# Antibody Fv mutations against UPF0438 protein YifE

The target, YifE from Gallaecimonas: MQTSFVSSKRFFDQKHFPHGFARSGDFTRSEANLLEAHGQSLQALASGLLSPATAEEHQFLETCQGTRQPASALEKVWAKYQRILDNRKRVLTLCDDWASLRNAKARYDEPDDSSED

The starting Fv, numbered sequentially along each chain: VH: EVQLQESGPSLVKPSQTLSLTCSVTGDSRKSGLWSWIRKFPGNKLEYMGYIYGNGATLYHPSLKSRISITRDTSKNQYYLQLNSVTTEDTATYYCASNGMKVWGAGTTVTVSS VL: DIVLTQSPATLSVTPGDSVSLSCRASQSVGNNLHWYQQKSHESPRLLIKYASTLLSGIPSRFSGSGSGTDFTLSINSVETEDFGMYFCQQAESSPYTFGGGTKLEIK

Folding the sequences together gives this model.
């Protein structure tokens, strides 16, 4: 039986979590450990760089694509990580929009109306 | 906005290979699951399988020996191949994507001598 | 394979009536149950994901409830454009399966 979510390196996100996941205040120690141990393979699967080889890896992709709700611990922590990244992106955009709005009559928008992104 | 359109023969003889094309238009460059579904006479739907944007596939177990789903990213097309068809493969075939939110118009295939 | 049983097979109603369509799974699918509408000569349209999440652009008169094995699609005050076939679909385990459908028709 093939082992699922094998990673050759520990996973870090220096851009968004410069002090690591556990010290960010966003993740429990258990969640941070899962991301560090498996995040490389999760990211490679989610981005399409790695093909799924096991049923669990197929299920993870289906969750990423919005056909399944996250159920496993790995699926849940990856979904949580993506939500946090998405929220941080939105905050930065709103700050930029606010500065632009002080100089113009512009309407802000556009939230992505796709439920899968 | 993504749009899907199925194309292929409307009539196929038993024992032949059914080949269908799903043509994708609009902004569809995101990686995703591209699914094939068929609807039999009598309104029975069957999920046939998918291809993920990197080429990985998953097939319905009853079809696994006869089905192949492939893609050509340069043409923005996805293909269904079903070998050794019988009259039981007579159905309307759909491609779908974007979490099953976007479906093609469907193409009806009759398998008959 | 997870079998989805939809009832009733046909539901005849007058516009303005409120209706409930049932979908029962042969084993638990959690909330990985989706609802589709298919009108004559059209492709299926996803209405509800994850038992109760209404898709953008779907009228609020549609709602979904349930978990595990028993699910309900409700339409409050049926409109003439709502007549057609309704299918449930599970995505809990492969192979994904559909119910046999409920036909909503004018009385």
């Amino acid at each position: 039986m093939q082992t699922s979510f094998v990673s050759s390196k520990r996973f870090f996100d220096q851009k968004h979590f410069p002090h690591g996941f556990a010290r960010s205040g966003d993740f429990t120690r258990s969640e941070a450990n899962l991301l560090e141990a498996h995040g490389q393979s999760l990211q490679a699967l989610a981005s399409g760089l790695l093909s799924p080889a096991t049923a669990e890896e197929h299920q993870f992709l289906e969750t990423c694509q919005g056909t399944r709700q996250p159920a496993s611990a790995l699926e849940k922590v990856w979904a949580k990580y993506q939500r946090i990244l998405d929220n941080r992106k939105r905050v930065l955009t709103l700050c930029d929009d606010w500065a632009s709005l002080r100089n113009a009559k512009a309407r802000y928008d556009e939230p992505d109306d796709s439920s899968e992104d | 906005e993504v749009q899907l359109q199925e194309s292929g023969p409307s009539l196929v003889k038993p024992s032949q290979t059914l080949s269908l094309t799903c043509s994708v238009t609009g902004d569809s460059r995101k990686s995703g699951l591209w699914s094939w579904i068929r609807k039999f006479p009598g309104n029975k739907l069957e999920y046939m399988g998918y291809i993920y944007g990197n080429g990985a596939t998953l097939y319905h177990p009853s079809l696994k020996s006869r089905i192949s789903i492939t893609r050509d990213t340069s043409k923005n097309q996805y293909y269904l191949q079903l070998n050794s068809v019988t009259t039981e493969d007579t159905a309307t075939y759909y491609c779908a994507s974007n979490g099953m939110k976007v479906w093609g118009a469907g193409t009806t295939v009759t398998v008959s001598s | 394979d997870i079998v989805l049983t939809q009832s009733p097979a046909t539901l005849s109603v007058t516009p303005g009536d409120s209706v409930s369509l049932s979908c029962r799974a042969s084993q638990s699918v959690g909330n990985n149950l989706h609802w589709y509408q298919q009108k004559s000569h059209e492709s299926p349209r996803l209405l509800i994901k994850y038992a109760s999440t209404l898709l953008s652009g779907i009228p609020s008169r549609f709602s979904g409830s349930g978990s595990g094995t028993d699910f309900t699609l409700s339409i409050n005050s049926v409109e003439t454009e709502d007549f057609g076939m309704y299918f449930c679909q599970q995505a809990e385990s492969s192979p994904y399966t559909f119910g046999g459908g409920t036909k909503l028709e004018i009385k």

All structures and binding changes here are computational predictions, not experimental observations.

## The first and second CDRs

Q: Does the VH Ser31→Asp + VL Asn31→Thr variant show enhanced predicted affinity over the starting design?

A: Yes, enhanced, and it becomes the running best. VL Asn31 only grazes target Gln69, whereas threonine hydrogen-bonds to it. VH residue 31 brushes target Gln65 both before and after. The new bond is a plausible cause, but this step cannot separate the two mutations.

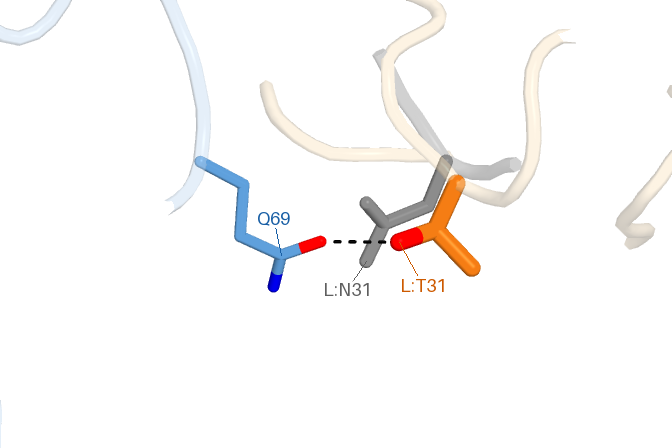
VL Asn31→Thr beside target Gln69, with the old side chain gray, the new one orange and target residues blue. Each close-up shows one of several predicted models, with close polar atoms joined by dashes; the discussion ignores those that don't recur across predictions.

Q: Is the VH Asn54→Ser variant predicted to retain less affinity than the running best?

A: No, it retains about the same, and the running best stands. Asn54, in CDR-H2, hydrogen-bonds to target Ser51 and the backbone of target Gly48 and Leu50. The shorter serine keeps only the packing against Gly48, so those bonds seem to add little net benefit.

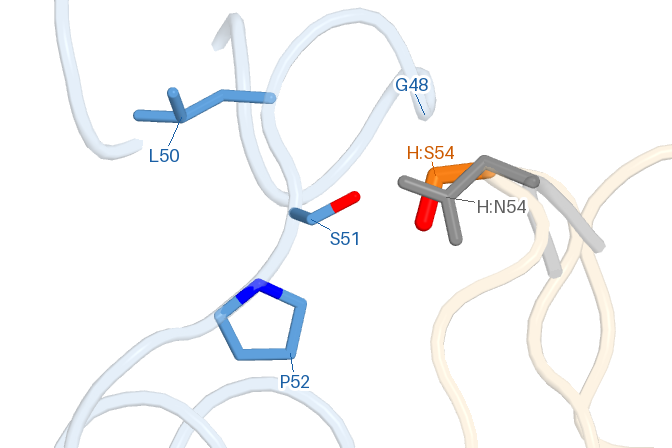
VH Asn54→Ser with target Gly48, Leu50, Ser51 and Pro52.

Q: Does VL Tyr50→His hurt or help predicted binding?

A: It hurts, and is dropped. This CDR-L2 tyrosine lies against target Arg68 and Gln69 and hydrogen-bonds to the backbone of Gly66 and Arg68. Histidine's smaller ring may not span that loop as well, though the variant has no reliable modelled position to confirm this.

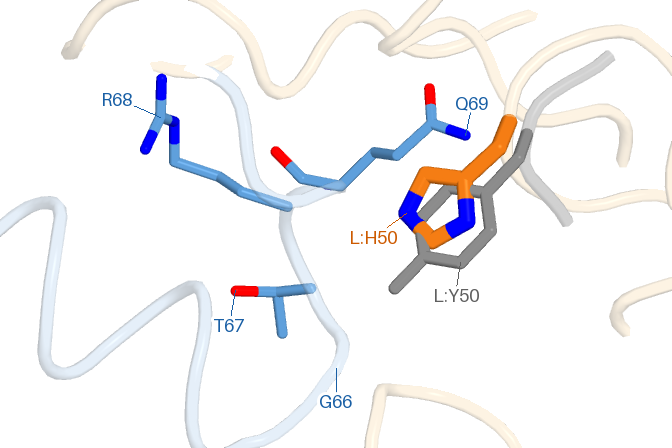
VL Tyr50→His with target Gly66, Thr67, Arg68 and Gln69.

## The third CDRs and their surroundings

Q: Does the VL Glu92→Pro + VL Ser94→Val variant show enhanced predicted affinity?

A: No, greatly diminished, and neither mutation is kept. In CDR-L3, Glu92 only skims target Gln59 and Arg68, and Ser94 skims target Glu62. Such light contacts hardly explain the drop, and the variant's placement is uncertain. Proline might distort the loop, or valine might sit poorly near a charged carboxylate.

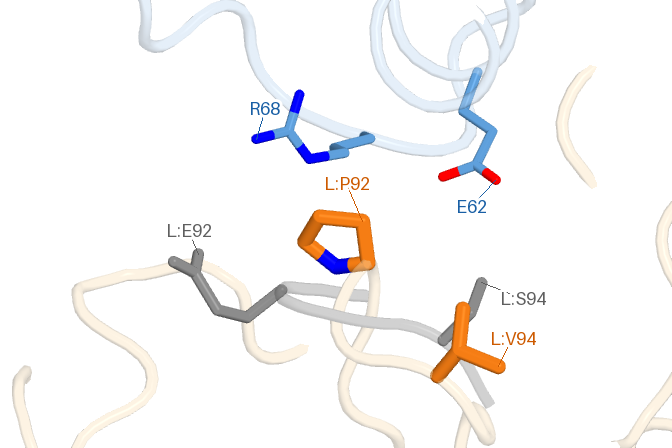
VL Glu92→Pro + VL Ser94→Val, overlaid on the earlier pose, with target Glu62 and Arg68.

Q: Is the VH Leu33→Phe + VL Tyr96→Asp variant expected to retain less affinity?

A: Yes, far less, so it is set aside. VH Leu33 rests against target Glu62 and Gln65, while VL Tyr96 packs against and hydrogen-bonds to target Glu62 and Thr67. No dependable pose emerges. Phenylalanine may crowd the helix, and aspartate would replace a long hydrogen-bond donor with a negative charge near Glu62.

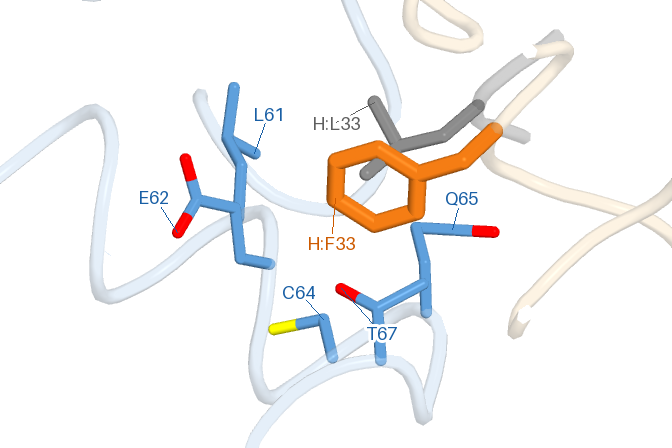
VH Leu33→Phe, overlaid on the earlier pose, with target Leu61, Glu62, Gln65 and Thr67.

Q: Does VL Thr31→Ile hurt or help modelled binding?

A: It hurts badly, and threonine stays. Both side chains are β-branched, but isoleucine is larger and lacks a hydroxyl to bond with target Gln69. Although the variant cannot be placed with confidence, this single mutation suggests that a small polar residue suits the position.

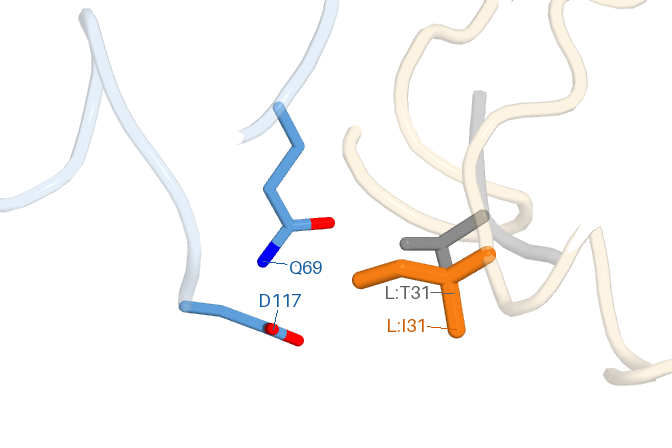
VL Thr31→Ile with target Gln69 and Asp117.

Q: Does the VH Asn98→Asp variant show enhanced predicted affinity?

A: No, comparable, and the running best is unchanged. Neither residue at this CDR-H3 position touches the target consistently. Elsewhere, VH Tyr52 gains a bond to the target Gly48 backbone but stops packing against Gln65, and VL Asn32 gains packing against target Arg68. These shifts may cancel out.

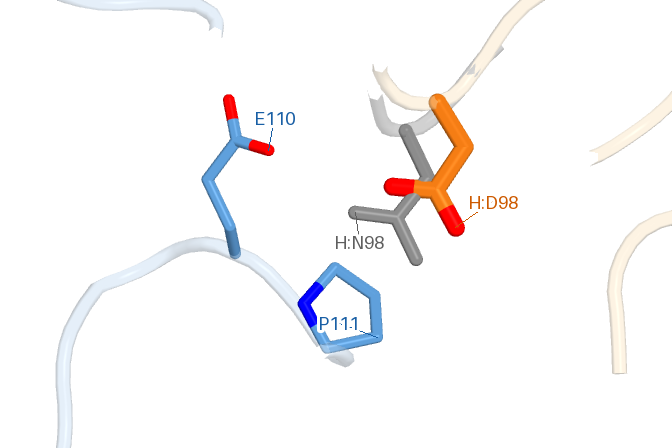
VH Asn98→Asp with target Glu110 and Pro111.

Q: Is the VL Asn32→Gly + VL Ser56→Thr variant predicted to retain less affinity?

A: Yes, much less, and it is discarded. Asn32, in CDR-L1, lies against target Gln69 and hydrogen-bonds to its backbone, while Ser56 has no lasting contact. The variant's pose is unresolved, but losing the asparagine side chain is the likelier cause.

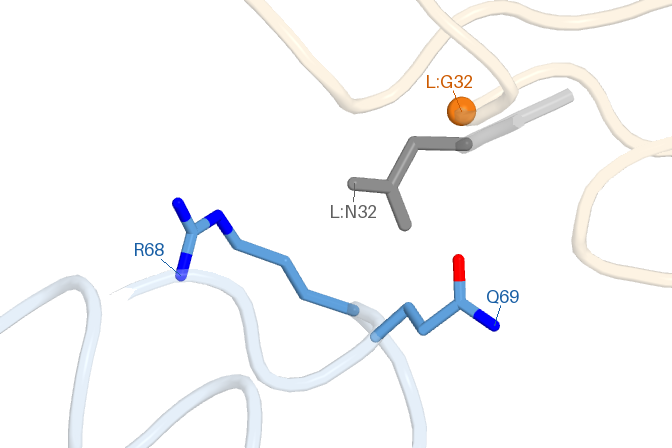
VL Asn32→Gly, overlaid on the earlier pose, with target Arg68 and Gln69.

Q: Does VH Ala56→Val + VL Lys49→His hurt or help predicted binding?

A: It hurts, and neither is carried forward. VH Ala56 nestles against target Pro52, where valine may be too bulky. The framework residue VL Lys49 hydrogen-bonds to the target Gly66 backbone, which histidine may not reach. With no trustworthy pose, either explanation remains open.

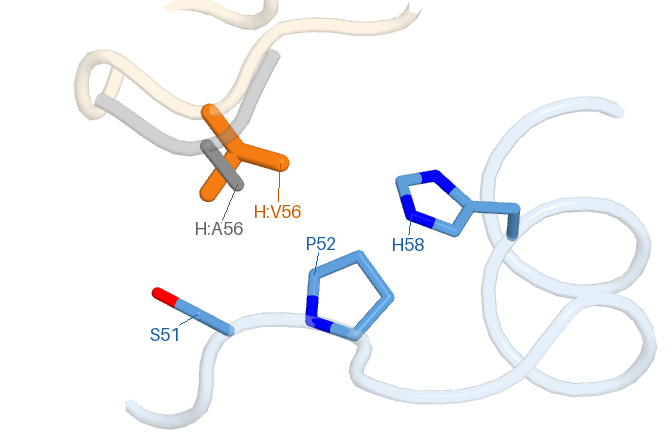
VH Ala56→Val with target Ser51, Pro52 and His58.

## The VH loops and CDR-L1

Q: Does the VH Arg29→Ser + VH Gly53→Leu variant show enhanced predicted affinity?

A: Yes, enhanced, and it is the new running best. Position 29 makes no stable contact with either side chain. Gly53 makes none either, but leucine reaches target Gly48, whose lack of a side chain leaves backbone open for packing. That added surface may explain the gain, though Ser29 could contribute indirectly.

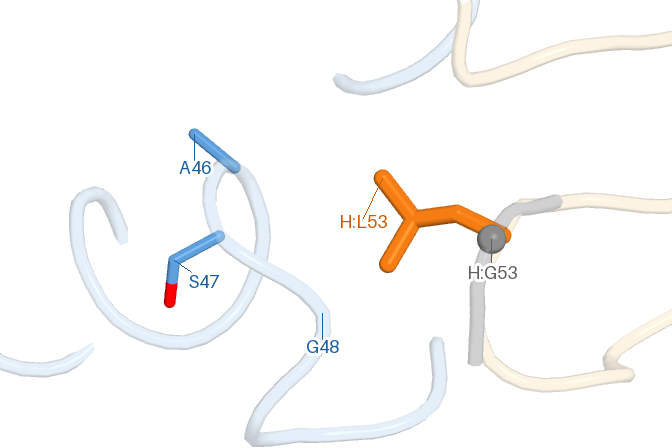
VH Gly53→Leu with target Ala46, Ser47 and Gly48.

Q: Is the VH Gly99→Lys + VL Asn32→Ile variant expected to retain less affinity?

A: Yes, far less, and the running best stands. VH Gly99 forms a backbone-to-backbone hydrogen bond with target Gln65, a close approach that may leave no room for lysine. Isoleucine lacks the amide that VL Asn32 offers the target Gln69 backbone. The variant's own contacts are uncertain.

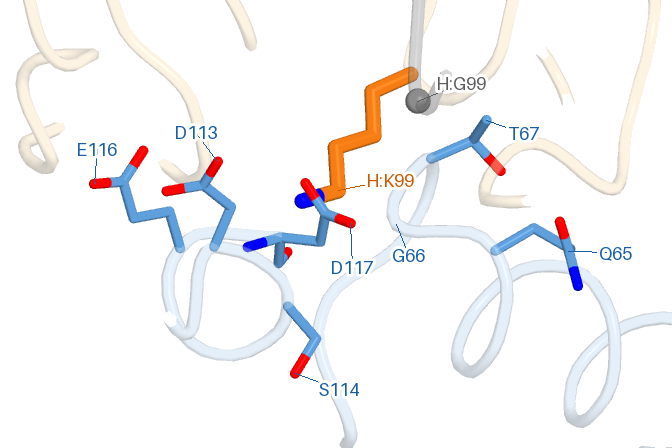
VH Gly99→Lys, overlaid on the earlier pose, with target Gln65, Gly66 and Thr67.

Q: Does VH Gly32→Arg + VL Asn32→Thr hurt or help modelled binding?

A: It hurts severely, and is not kept. VH Gly32 also bonds to target Gln65 through its backbone, so arginine may crowd the site. Threonine is polar but may be too short to replace VL Asn32 against target Gln69. No convincing pose is found to tell these effects apart.

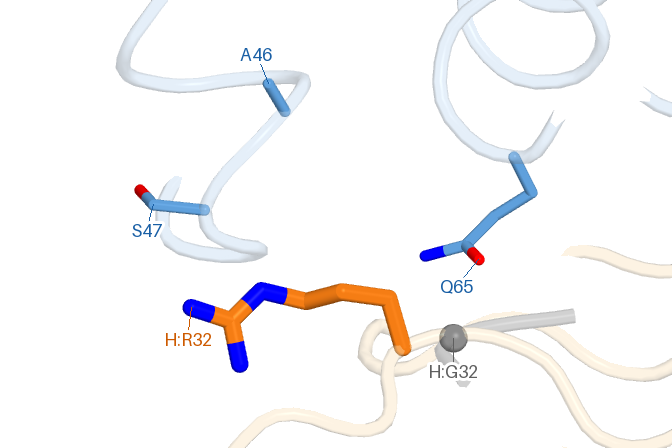
VH Gly32→Arg with target Ala46, Ser47 and Gln65.

Q: Does the VH Leu53→Phe + VH Leu58→Gln variant show enhanced predicted affinity?

A: No, diminished, so both leucines stay. Phenylalanine extends the packing from target Gly48 to Ser47, and glutamine still lies against target His58. However, VH Asn54 loses its bond to the target Leu50 backbone. The larger ring may shift CDR-H2, or polar glutamine may cover His58 less well.

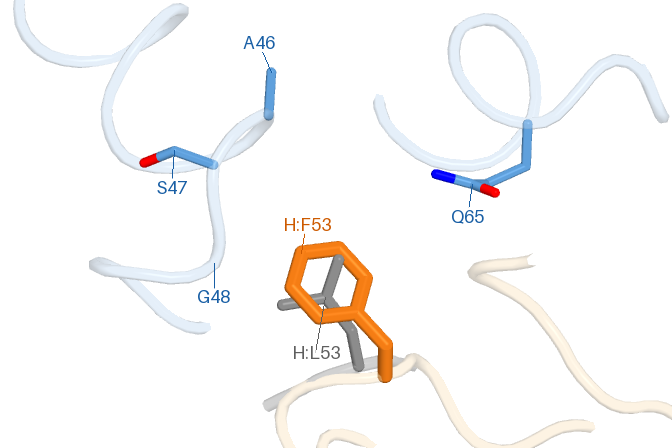
VH Leu53→Phe with target Ala46, Ser47, Gly48 and Gln65.

## Across the VH and VL surfaces

Q: Is the VL Asn32→Gln + VL Tyr96→Gln variant predicted to retain less affinity?

A: Yes, far less, and it is dropped. The Fv docks differently. VL residue 32 leaves target Gln69 and merely grazes Thr93, while VL residue 96 trades its bonds to target Glu62 and Thr67 for packing against Val91. Hydrogen-bonding ability alone seems insufficient here, so length and shape probably matter too.

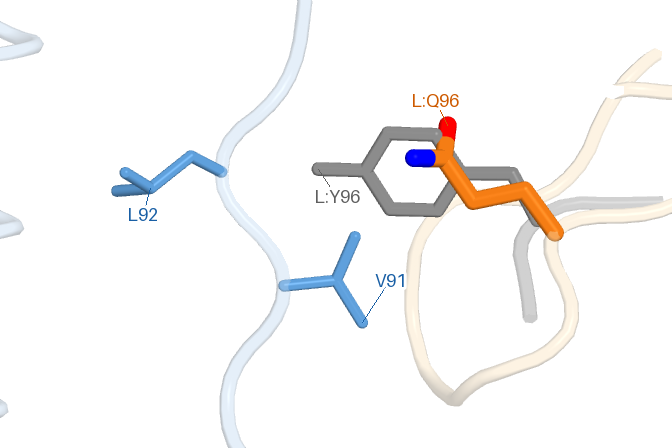
VL Tyr96→Gln with target Val91 and Leu92, the earlier binder overlaid on the variant's pose.

Q: Does VL Lys49→Ser hurt or help predicted binding?

A: It hurts greatly, and lysine stays. The contacts do not explain this: in the current running best, Lys49 has no persistent target contact, and serine has none either. Its earlier bond to the target Gly66 backbone hints that lysine's reach or charge may still count.

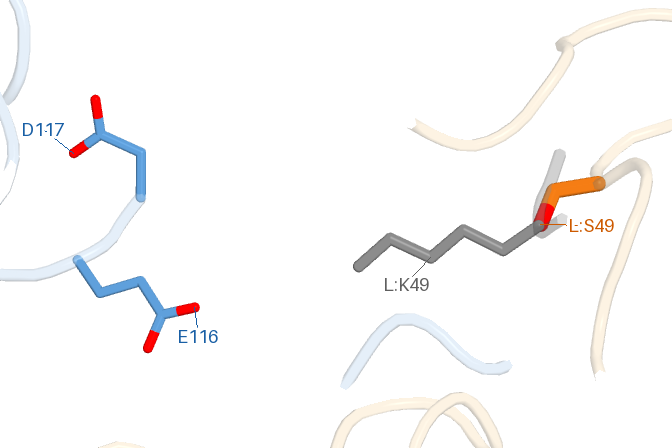
VL Lys49→Ser with target Glu116 and Asp117.

Q: Does the VH Tyr52→Ser + VL Tyr50→Arg variant show enhanced predicted affinity?

A: No, sharply diminished, and both tyrosines remain. VH Tyr52 bonds to the backbone of target Leu45 and Ala46 and packs against Leu61 and Gln65, a span serine is unlikely to cover. At VL position 50, arginine would put a positive charge beside target Arg68 in place of a packing ring. The variant's docking is unresolved.

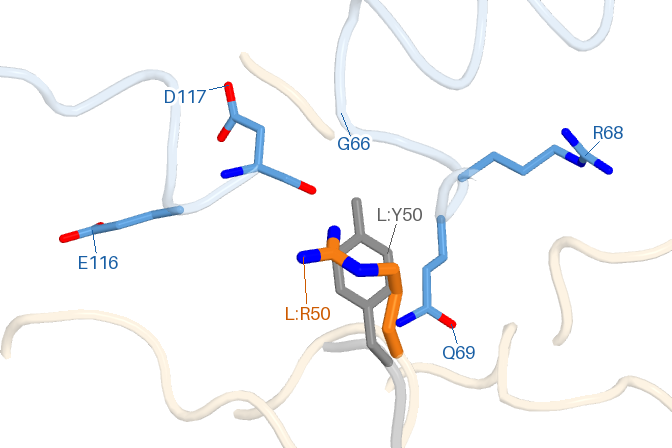
VL Tyr50→Arg, overlaid on the earlier pose, with target Gly66, Arg68 and Gln69.

Q: On the background that now carries VH Ser29 and Leu53, is the VH Asn54→Ser variant expected to retain less affinity?

A: No, it holds much more and becomes the running best. Serine gives up the bonds to the target Gly48 and Leu50 backbone, but this time it keeps the bond to Ser51 and packs against both Gly48 and Ser51. VH Leu53 also gains contact with target Ser47, and VH Tyr50 with target Leu61. The same mutation made little difference earlier, so the smaller residue may let a loop carrying Leu53 settle closer.

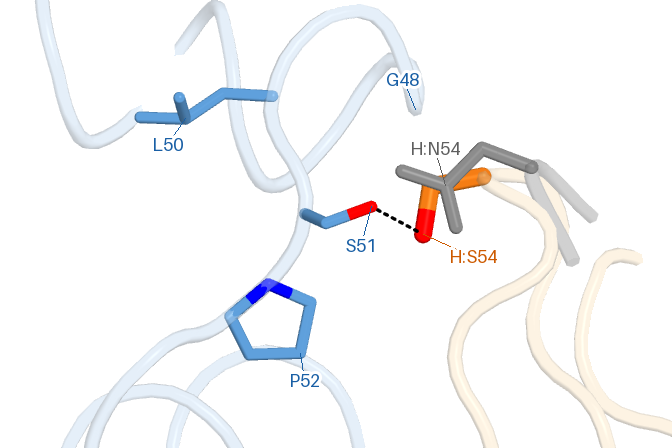
VH Asn54→Ser with target Gly48, Leu50, Ser51 and Pro52.

Q: Does VH Leu33→Val + VL Glu92→Asp hurt or help modelled binding?

A: It hurts substantially, and is not adopted. Valine preserves the backbone bond and packing with target Gln65 but loses leucine's contact with Glu62. VL Asp92 brushes target Gln59 and Arg68 just as glutamate does. The lost packing is the more visible cause, though it is not isolated.

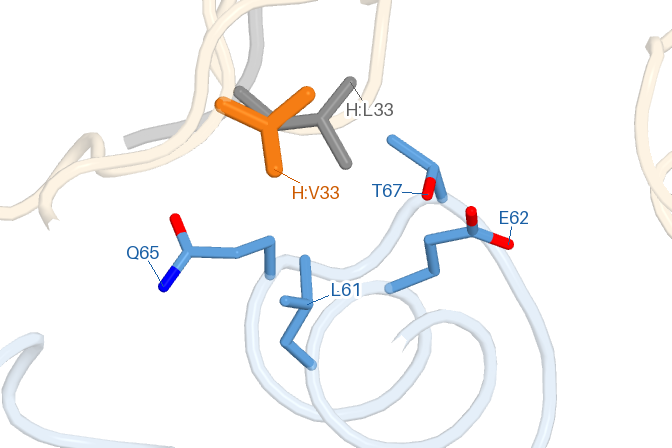
VH Leu33→Val with target Leu61, Glu62, Gln65 and Thr67.

## The whole interface

The best design carries VH Arg29→Ser + VH Ser31→Asp + VH Gly53→Leu + VH Asn54→Ser + VL Asn31→Thr. It is predicted to bind far better than the start, with a confidently modelled interface.

Its sequence: VH: EVQLQESGPSLVKPSQTLSLTCSVTGDSSKDGLWSWIRKFPGNKLEYMGYIYLSGATLYHPSLKSRISITRDTSKNQYYLQLNSVTTEDTATYYCASNGMKVWGAGTTVTVSS VL: DIVLTQSPATLSVTPGDSVSLSCRASQSVGTNLHWYQQKSHESPRLLIKYASTLLSGIPSRFSGSGSGTDFTLSINSVETEDFGMYFCQQAESSPYTFGGGTKLEIK

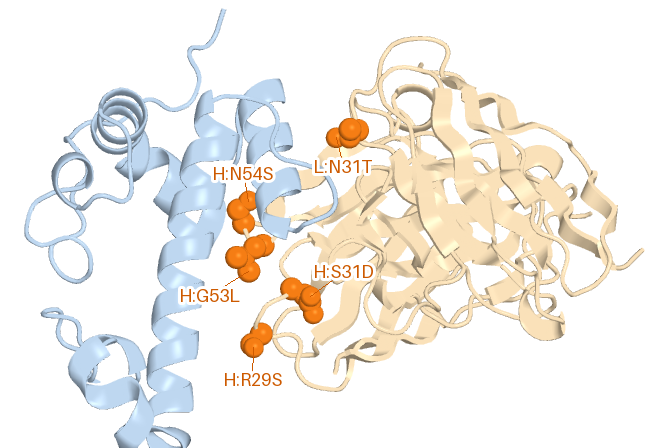
The final complex, with the target pale blue, the binder pale orange and the side chains that differ from the start as orange spheres.

Along the target helix from His58 to Gln65, the predictions favor tyrosines that both pack and hydrogen-bond: VH Tyr50 and VL Tyr96 at Glu62, and VH Tyr52 reaching from Gln65 to the Leu45 and Ala46 backbone. They also favor leucine at VH 33 and 58, and glycine at VH 32 and 99, where the binder's backbone meets Gln65.

From target Ser47 to Pro52, they favor VH Leu53 followed by the small, polar Ser54, with Ala56 against Pro52. The target loop from Gly66 to Gln69 suits polar partners of the right length, mostly for its backbone: VL Thr31, Asn32, His34, Lys49 and Tyr50.

The clearest things to avoid, each tested alone, are isoleucine at VL 31, serine at VL 49 and histidine at VL 50. Paired mutations add more tentative warnings against replacing VL Asn32, VL Tyr96 or VH Tyr52, resizing VH Leu33, putting proline in CDR-L3, or adding long side chains at the two glycines beside target Gln65.